# Tuning a nanobody against a cyanobacterial DUF4926 protein

The starting design is a 123-residue nanobody that lays its CDR3 loop along a strand of its target, a DUF4926 domain-containing protein from Cyanobacteriota. All structures and binding outcomes here are computed, not measured.

Starting binder: QVQLQESGGGLVQAGDSLRLSCAASGRVTSDMALGWFRQAPGKEREFVAASGSKTTYADSVKGRFTISRNNAKNTVYLQMNSLKPEDTAVYYCVAIRFLDPSGPYYRTRIFYWGQGTQVTVSS

Target: MSKKIKIGEQVTLVENLPDLGLFRGQVGTVVQEYEPGVYDVEFRFLSGRDQLIVTTLRSGMLMPLHPVKR

Numbering is sequential along each chain, with no antibody scheme. The backbones of binder Tyr106, Arg107, Arg109 and Phe111 hydrogen-bond to target Thr56, Val54 and Leu52, much as strands pair in a sheet. Binder Tyr105 and Thr108 rest on target Leu20, and binder Arg109 forms a salt bridge with target Asp40.

Each variant changes the baseline, the best binder so far. Changed residues are always the binder's and lie in CDR3 unless noted.

## 1. Positions 104, 106 and 111

Would leucine in place of Pro104, arginine in place of Tyr106 and alanine in place of Phe111 be expected to mature affinity? No, predicted affinity erodes.

The variant has no reliable docked position. In the baseline, Pro104 touches target Met61, Tyr106 lies against target Thr56 and Arg58, and Phe111 covers target Leu52 and Val54. Losing both aromatic rings and bringing a positive charge near Arg58 could each hurt.

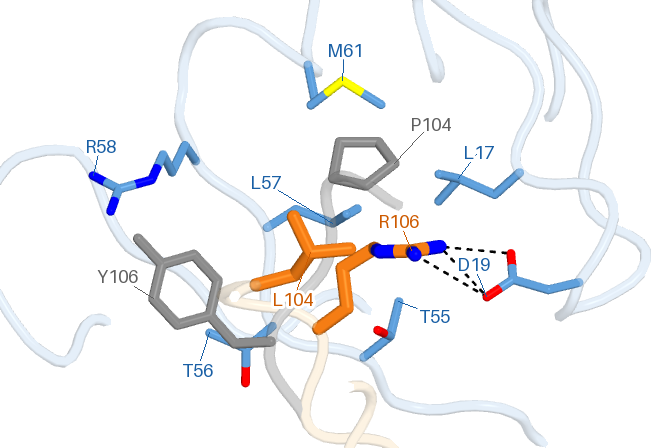
Arginine for Tyr106 and leucine for Pro104 near target Thr56, Arg58 and Met61, with old side chains gray, new ones orange and target residues blue. Here and below, any dashes link polar atoms that lie close in one sampled model; the discussion ignores those that don't recur across predictions.

## 2. Positions 100 and 109

Does the variant with serine in place of Asp100 and tryptophan in place of Arg109 improve binding? Yes, it is a predicted improvement and becomes the baseline.

Position 100 has no steady target contact either way. Trp109 gives up the salt bridge to target Asp40, keeps the backbone bond to target Val54 and settles against that hydrophobic residue. Binder Arg107 gains contact and a further hydrogen bond with target Thr56, while binder Trp113 reaches target Asp50. These gains may outweigh the lost charge pair.

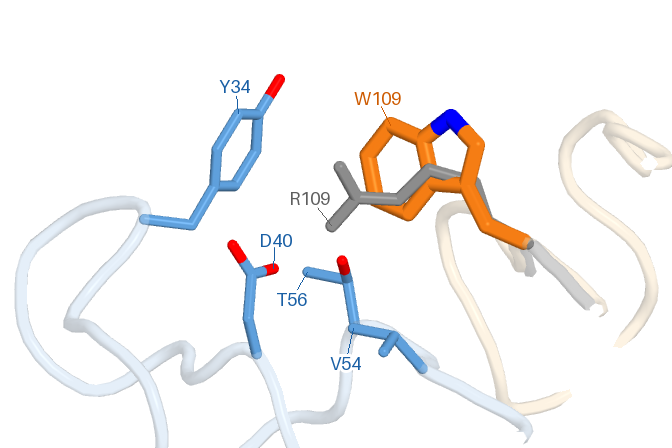
Tryptophan for Arg109, with target Tyr34, Asp40, Val54 and Thr56.

## 3. Positions 30 and 112

With proline in place of Ser30 in CDR1 and arginine in place of Tyr112, does the design bind better or worse than the baseline? Better, by prediction, and both changes carry forward.

Neither residue at 30 engages the target. Tyr112 only leans on target Gln51, whereas Arg112, a flexible hydrogen-bond donor, also bonds to it. Binder framework residue Arg45 gains a salt bridge with target Asp50. These polar links may explain the gain, though Pro30 could contribute indirectly.

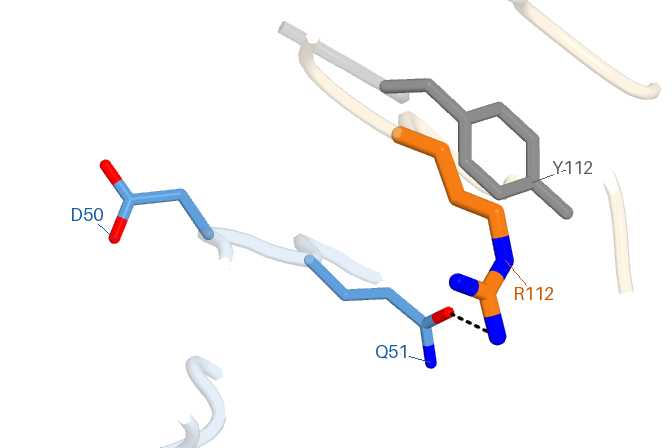
Arginine for Tyr112, with target Asp50 and Gln51.

## 4. Positions 53, 104 and 106

Which way does affinity move with lysine in place of Ser53 in CDR2, glycine in place of Pro104 and isoleucine in place of Tyr106? Predicted affinity stays about level, so the baseline stands.

Binder position 53 stays clear of the target. Gly104 only grazes target Leu17 and Met61, where proline nestles. Ile106 keeps the backbone bond to target Thr56 but loses tyrosine's contact with target Val38 and hydrogen bond to target Arg58. The binder's Arg45 salt bridge also goes. Binder Tyr105 gains a hydrogen bond to target Asp19, perhaps offsetting these losses.

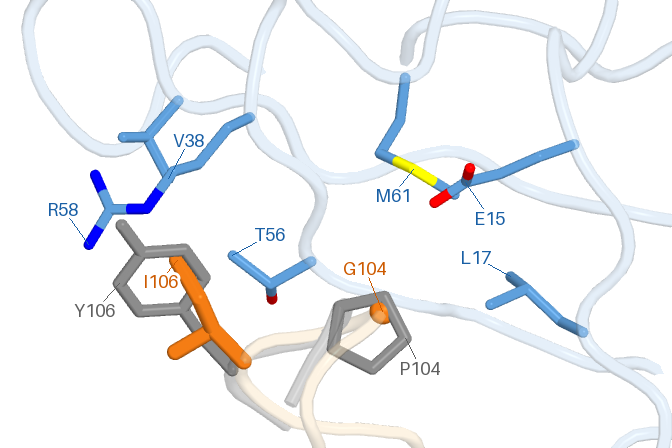
Isoleucine for Tyr106 and glycine for Pro104, with target Leu17, Val38, Arg58 and Met61.

## 5. Positions 97 and 104

In which direction do glutamate in place of Arg97 and glycine in place of Pro104 push binding? Downward in the prediction, and neither is kept.

Position 97 makes no lasting target contact with either charge. Gly104 loses proline's hold on target Leu17 and Met61, and binder Tyr106 loses its backbone bond to target Thr56. This end of the loop seems to loosen, although binder Trp113 gains contact with target Leu52.

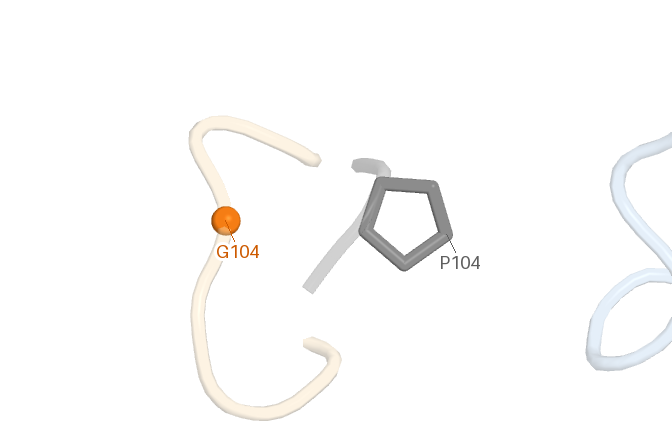
Glycine for Pro104, with the old binder laid onto the new pose and no target residue close enough to draw.

## 6. Positions 106 and 111

Would serine in place of Tyr106 and tyrosine in place of Phe111 count as affinity-maturing? No, computed affinity erodes sharply, and the baseline stays.

No dependable binding mode emerges. Serine is probably too small to span target Val38, Thr56 and Arg58 as Tyr106 does. Tyr111 adds a polar hydroxyl to the ring that sits on hydrophobic target Leu52. Either change could contribute.

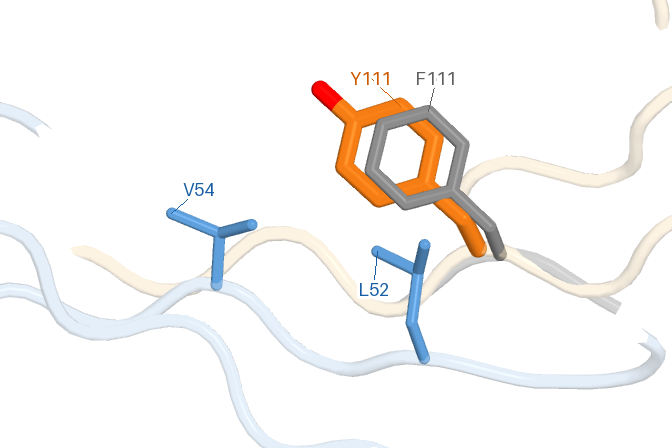
Tyrosine for Phe111, with target Leu52 and Val54.

## 7. Positions 102, 104 and 108

Do asparagine in place of Ser102, arginine in place of Pro104 and tyrosine in place of Thr108 improve binding? No, the prediction is a large regression.

The variant's placement is uncertain. Ser102 only brushes target Asp19, but Thr108 fits against target Leu20 and hydrogen-bonds to target Thr55, a spot tyrosine may overfill. Arginine also brings charge to the hydrophobic patch of target Leu17 and Met61.

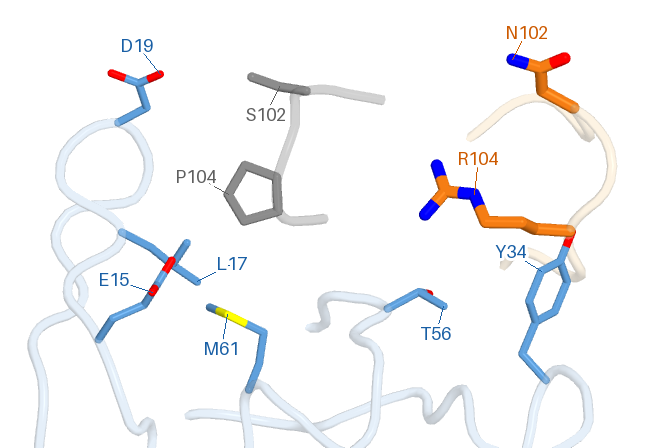
Arginine for Pro104 and asparagine for Ser102, laid onto the baseline's pose near target Leu17, Asp19 and Met61.

## 8. Positions 108, 109 and 111

With serine in place of Thr108, tyrosine in place of Trp109 and tyrosine in place of Phe111, is binding better or worse? Predicted binding is far worse, so the baseline holds.

These changes look conservative, yet the complex cannot be modelled with confidence. Serine keeps a hydroxyl but lacks the methyl group that may help Thr108 fit target Leu20 and Thr55. The tyrosines alter the rings by target Val54 and Leu52, so the cause cannot be singled out.

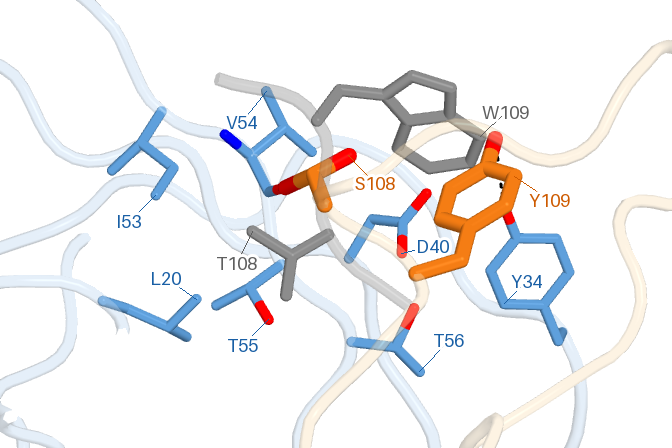
Serine for Thr108 and tyrosine for Trp109, with target Leu20, Val54 and Thr55.

## 9. Positions 106, 107 and 110

Where does affinity go with glutamate in place of Tyr106, isoleucine in place of Arg107 and leucine in place of Ile110? Steeply downward in the prediction, and none is adopted.

No convincing pose results. In the current baseline, Arg107 lies along target Tyr34, hydrogen-bonds to target Thr55 and Thr56, and forms a salt bridge with target Asp40. Isoleucine cannot pair with that charge. Glutamate removes the ring by target Val38 and Arg58, and leucine reshapes the side chain facing target Gln51 and Ile53.

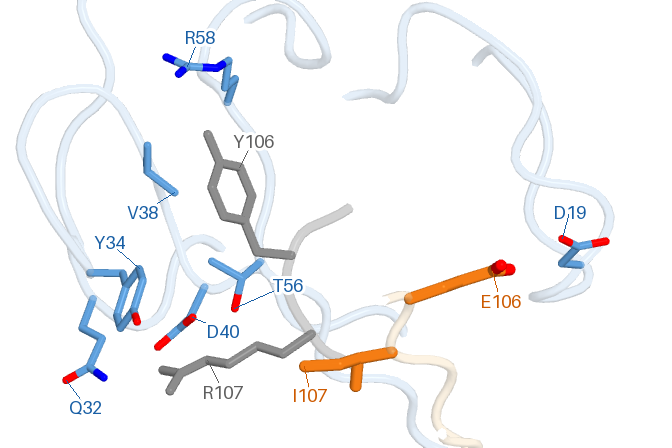
Isoleucine for Arg107 and glutamate for Tyr106, laid onto the baseline's pose near target Tyr34, Asp40 and Arg58.

## 10. Positions 97, 101 and 104

Which way do glutamate in place of Arg97, glycine in place of Pro101 and glycine in place of Pro104 push binding? Upward, by prediction, making this the new baseline.

Positions 97 and 101 stay off the target, and Gly104 merely skims target Leu17, Leu57 and Met61. Binder Tyr105, however, now meets target Asp19 and hydrogen-bonds to it. Variant 5 differs only in keeping Pro101, so Gly101 turns a loss into a gain in this setting. Removing that rigid proline may let the loop seat Tyr105 better.

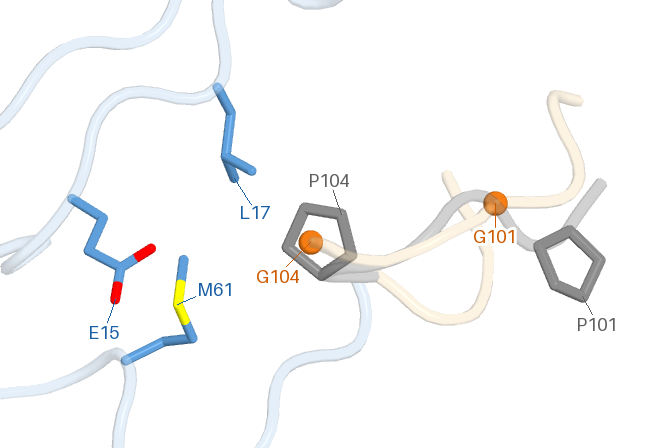
Glycines for Pro104 and Pro101, with target Glu15, Leu17 and Met61.

## 11. Positions 105, 107 and 108

Would asparagine in place of Tyr105, isoleucine in place of Arg107 and aspartate in place of Thr108 mature affinity? No, they are expected to erode it severely.

The variant finds no trustworthy fit. Asparagine may be too short to bridge target Asp19 and Leu20, isoleucine forfeits the salt bridge to target Asp40, and aspartate puts a charge beside hydrophobic target Leu20.

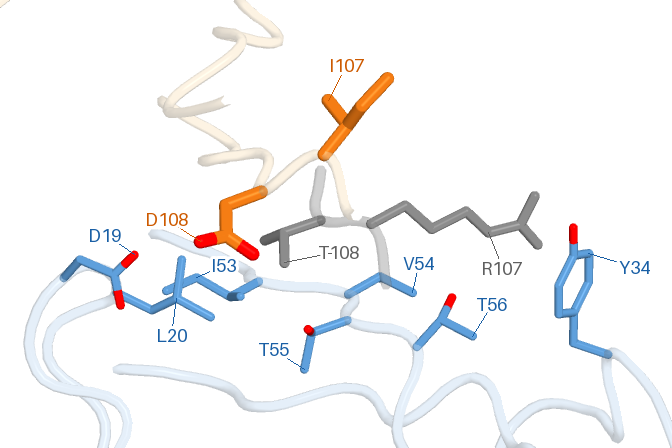
Isoleucine for Arg107 and aspartate for Thr108, laid onto the baseline's pose near target Leu20, Tyr34 and Thr55.

## 12. Positions 109 and 111

Is the variant with leucine in place of Trp109 and tyrosine in place of Phe111 an improvement? No, it is a predicted regression and is set aside.

Both backbone bonds, to target Val54 and Leu52, survive. Tyr111 even adds contact with target Val54, as binder Tyr105 does with target Leu17. The contacts do not explain the decline.

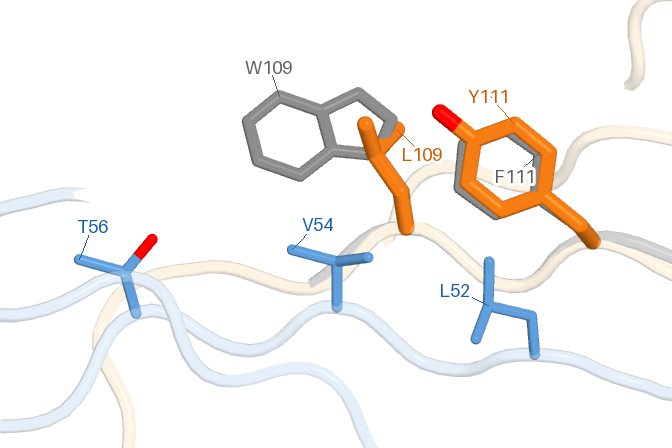
Tyrosine for Phe111 and leucine for Trp109, with target Leu52, Val54 and Thr56.

## 13. Positions 99 and 107

Does a binder with arginine in place of Leu99 and valine in place of Arg107 do better or worse? Much worse in the prediction, leaving the baseline unchanged.

Its docking is unresolved. Leu99 has only glancing contact with target Leu20, so the likelier cause is valine, which lacks the reach and charge Arg107 offers target Tyr34 and Asp40. Arg99 may still play a part.

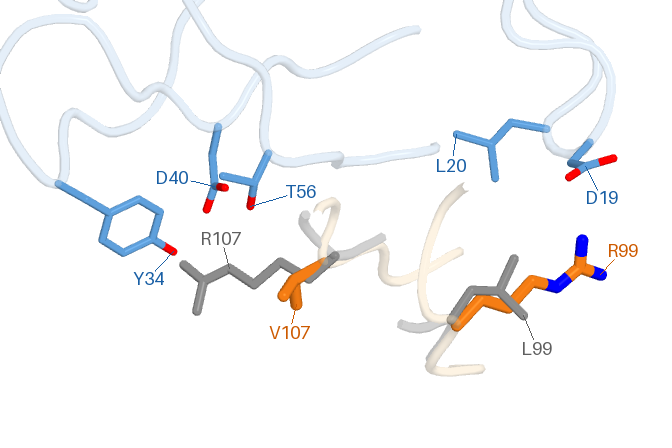
Valine for Arg107 and arginine for Leu99, with target Leu20, Tyr34 and Asp40.

## 14. Positions 30, 109 and 112

Which way does affinity move with serine in place of Pro30 in CDR1, arginine in place of Trp109 and tyrosine in place of Arg112? Predicted affinity falls a long way, and the baseline remains.

All three restore starting residues. Ser30 stays off the target, and Tyr112 loses the hydrogen bond to target Gln51. Arg109 regains its salt bridge to target Asp40, while binder Arg107 loses its own, along with its links to target Tyr34 and Thr55. The arginines appear to compete, suggesting that tryptophan helps by leaving Asp40 to Arg107.

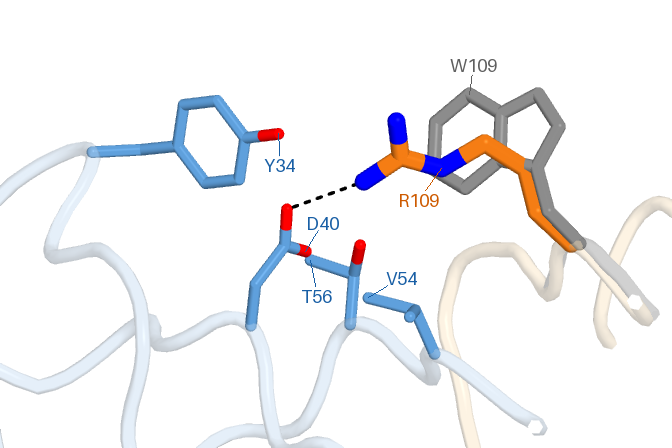
Arginine for Trp109, with target Tyr34, Asp40, Val54 and Thr56.

## 15. Positions 104 and 112

In which direction do aspartate in place of Gly104 and tyrosine in place of Arg112 push binding? Downward, as modelled, so both are dropped.

Asp104 gains firmer contact with target Leu17 but sits near target Glu15, where like charges should repel. Tyr112 again touches target Gln51 without arginine's hydrogen bond. Either could account for the loss.

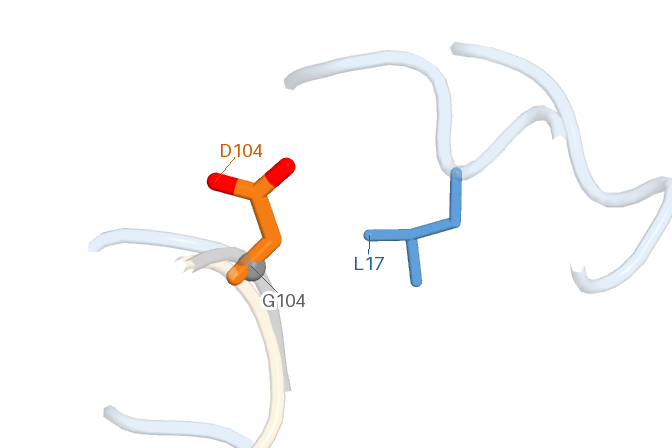
Aspartate for Gly104, with target Leu17.

## 16. Positions 104, 107 and 109

Would proline in place of Gly104, tyrosine in place of Arg107 and glutamate in place of Trp109 mature affinity? No, predicted affinity erodes greatly.

Pro104 returns to target Leu17 and Met61, but binder Tyr105 loses its bond to target Asp19 and binder Tyr106 slips off target Val38. Tyr107 keeps backbone bonding to target Thr56 without arginine's links to target Tyr34 and Asp40. Glu109 still bonds to the backbone of target Val54, so strand pairing alone seems insufficient.

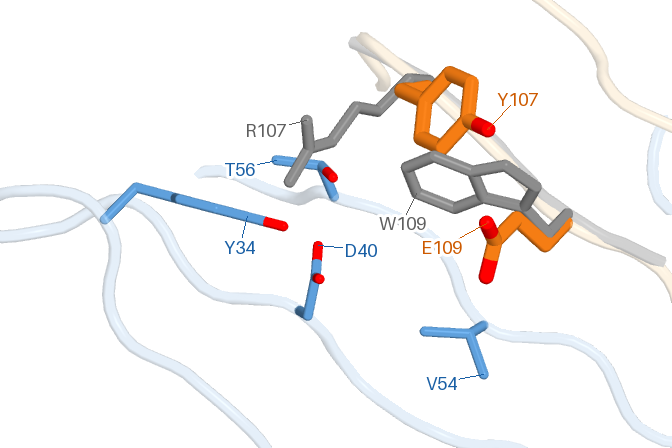
Tyrosine for Arg107 and glutamate for Trp109, with target Tyr34, Asp40, Val54 and Thr56.

## The best design

Variant 10 is best overall, with predicted binding far better than the start's and a moderately confident interface. It carries Pro30, Glu97, Ser100, Gly101, Gly104, Trp109 and Arg112.

Final binder: QVQLQESGGGLVQAGDSLRLSCAASGRVTPDMALGWFRQAPGKEREFVAASGSKTTYADSVKGRFTISRNNAKNTVYLQMNSLKPEDTAVYYCVAIEFLSGSGGYYRTWIFRWGQGTQVTVSS

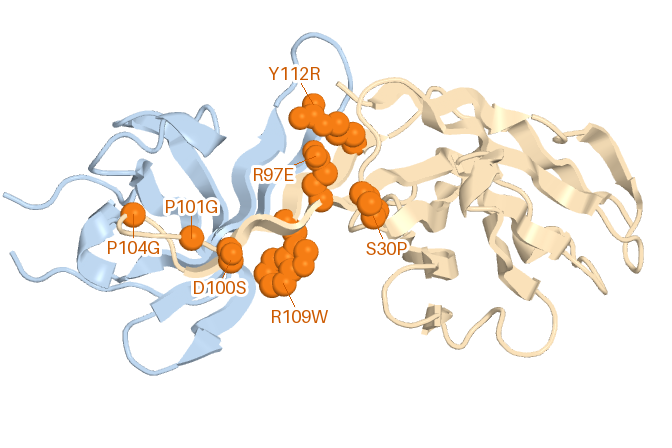
The final complex, with the target pale blue, the binder pale orange and side chains that differ from the start as orange spheres.

## What this target wants

The predictions favor a binder whose residues 105 to 113 run along the target's strand, with backbone bonds to target Thr56, Val54, Leu52 and Asp50. Because changes come in groups, most side-chain preferences are inferences.

On the binder, they favor Tyr105 for target Asp19 and Leu20, a sizeable side chain like Tyr106 over target Thr56 and Arg58, Arg107 for target Asp40 and Tyr34, and compact Thr108 for target Leu20 and Thr55. Further along, they favor uncharged Trp109, hydrophobic Ile110 and Phe111 by target Ile53 and Leu52, and a hydrogen-bond donor like Arg112 for target Gln51. Glycines at 101 and 104 work together with Glu97, probably through loop shape.

Avoid a rival arginine at binder position 109 and a negative charge at 104, near target Glu15. Every variant replacing binder Arg107, Thr108 or Phe111 has weaker predicted binding, so the predictions favor leaving those in place.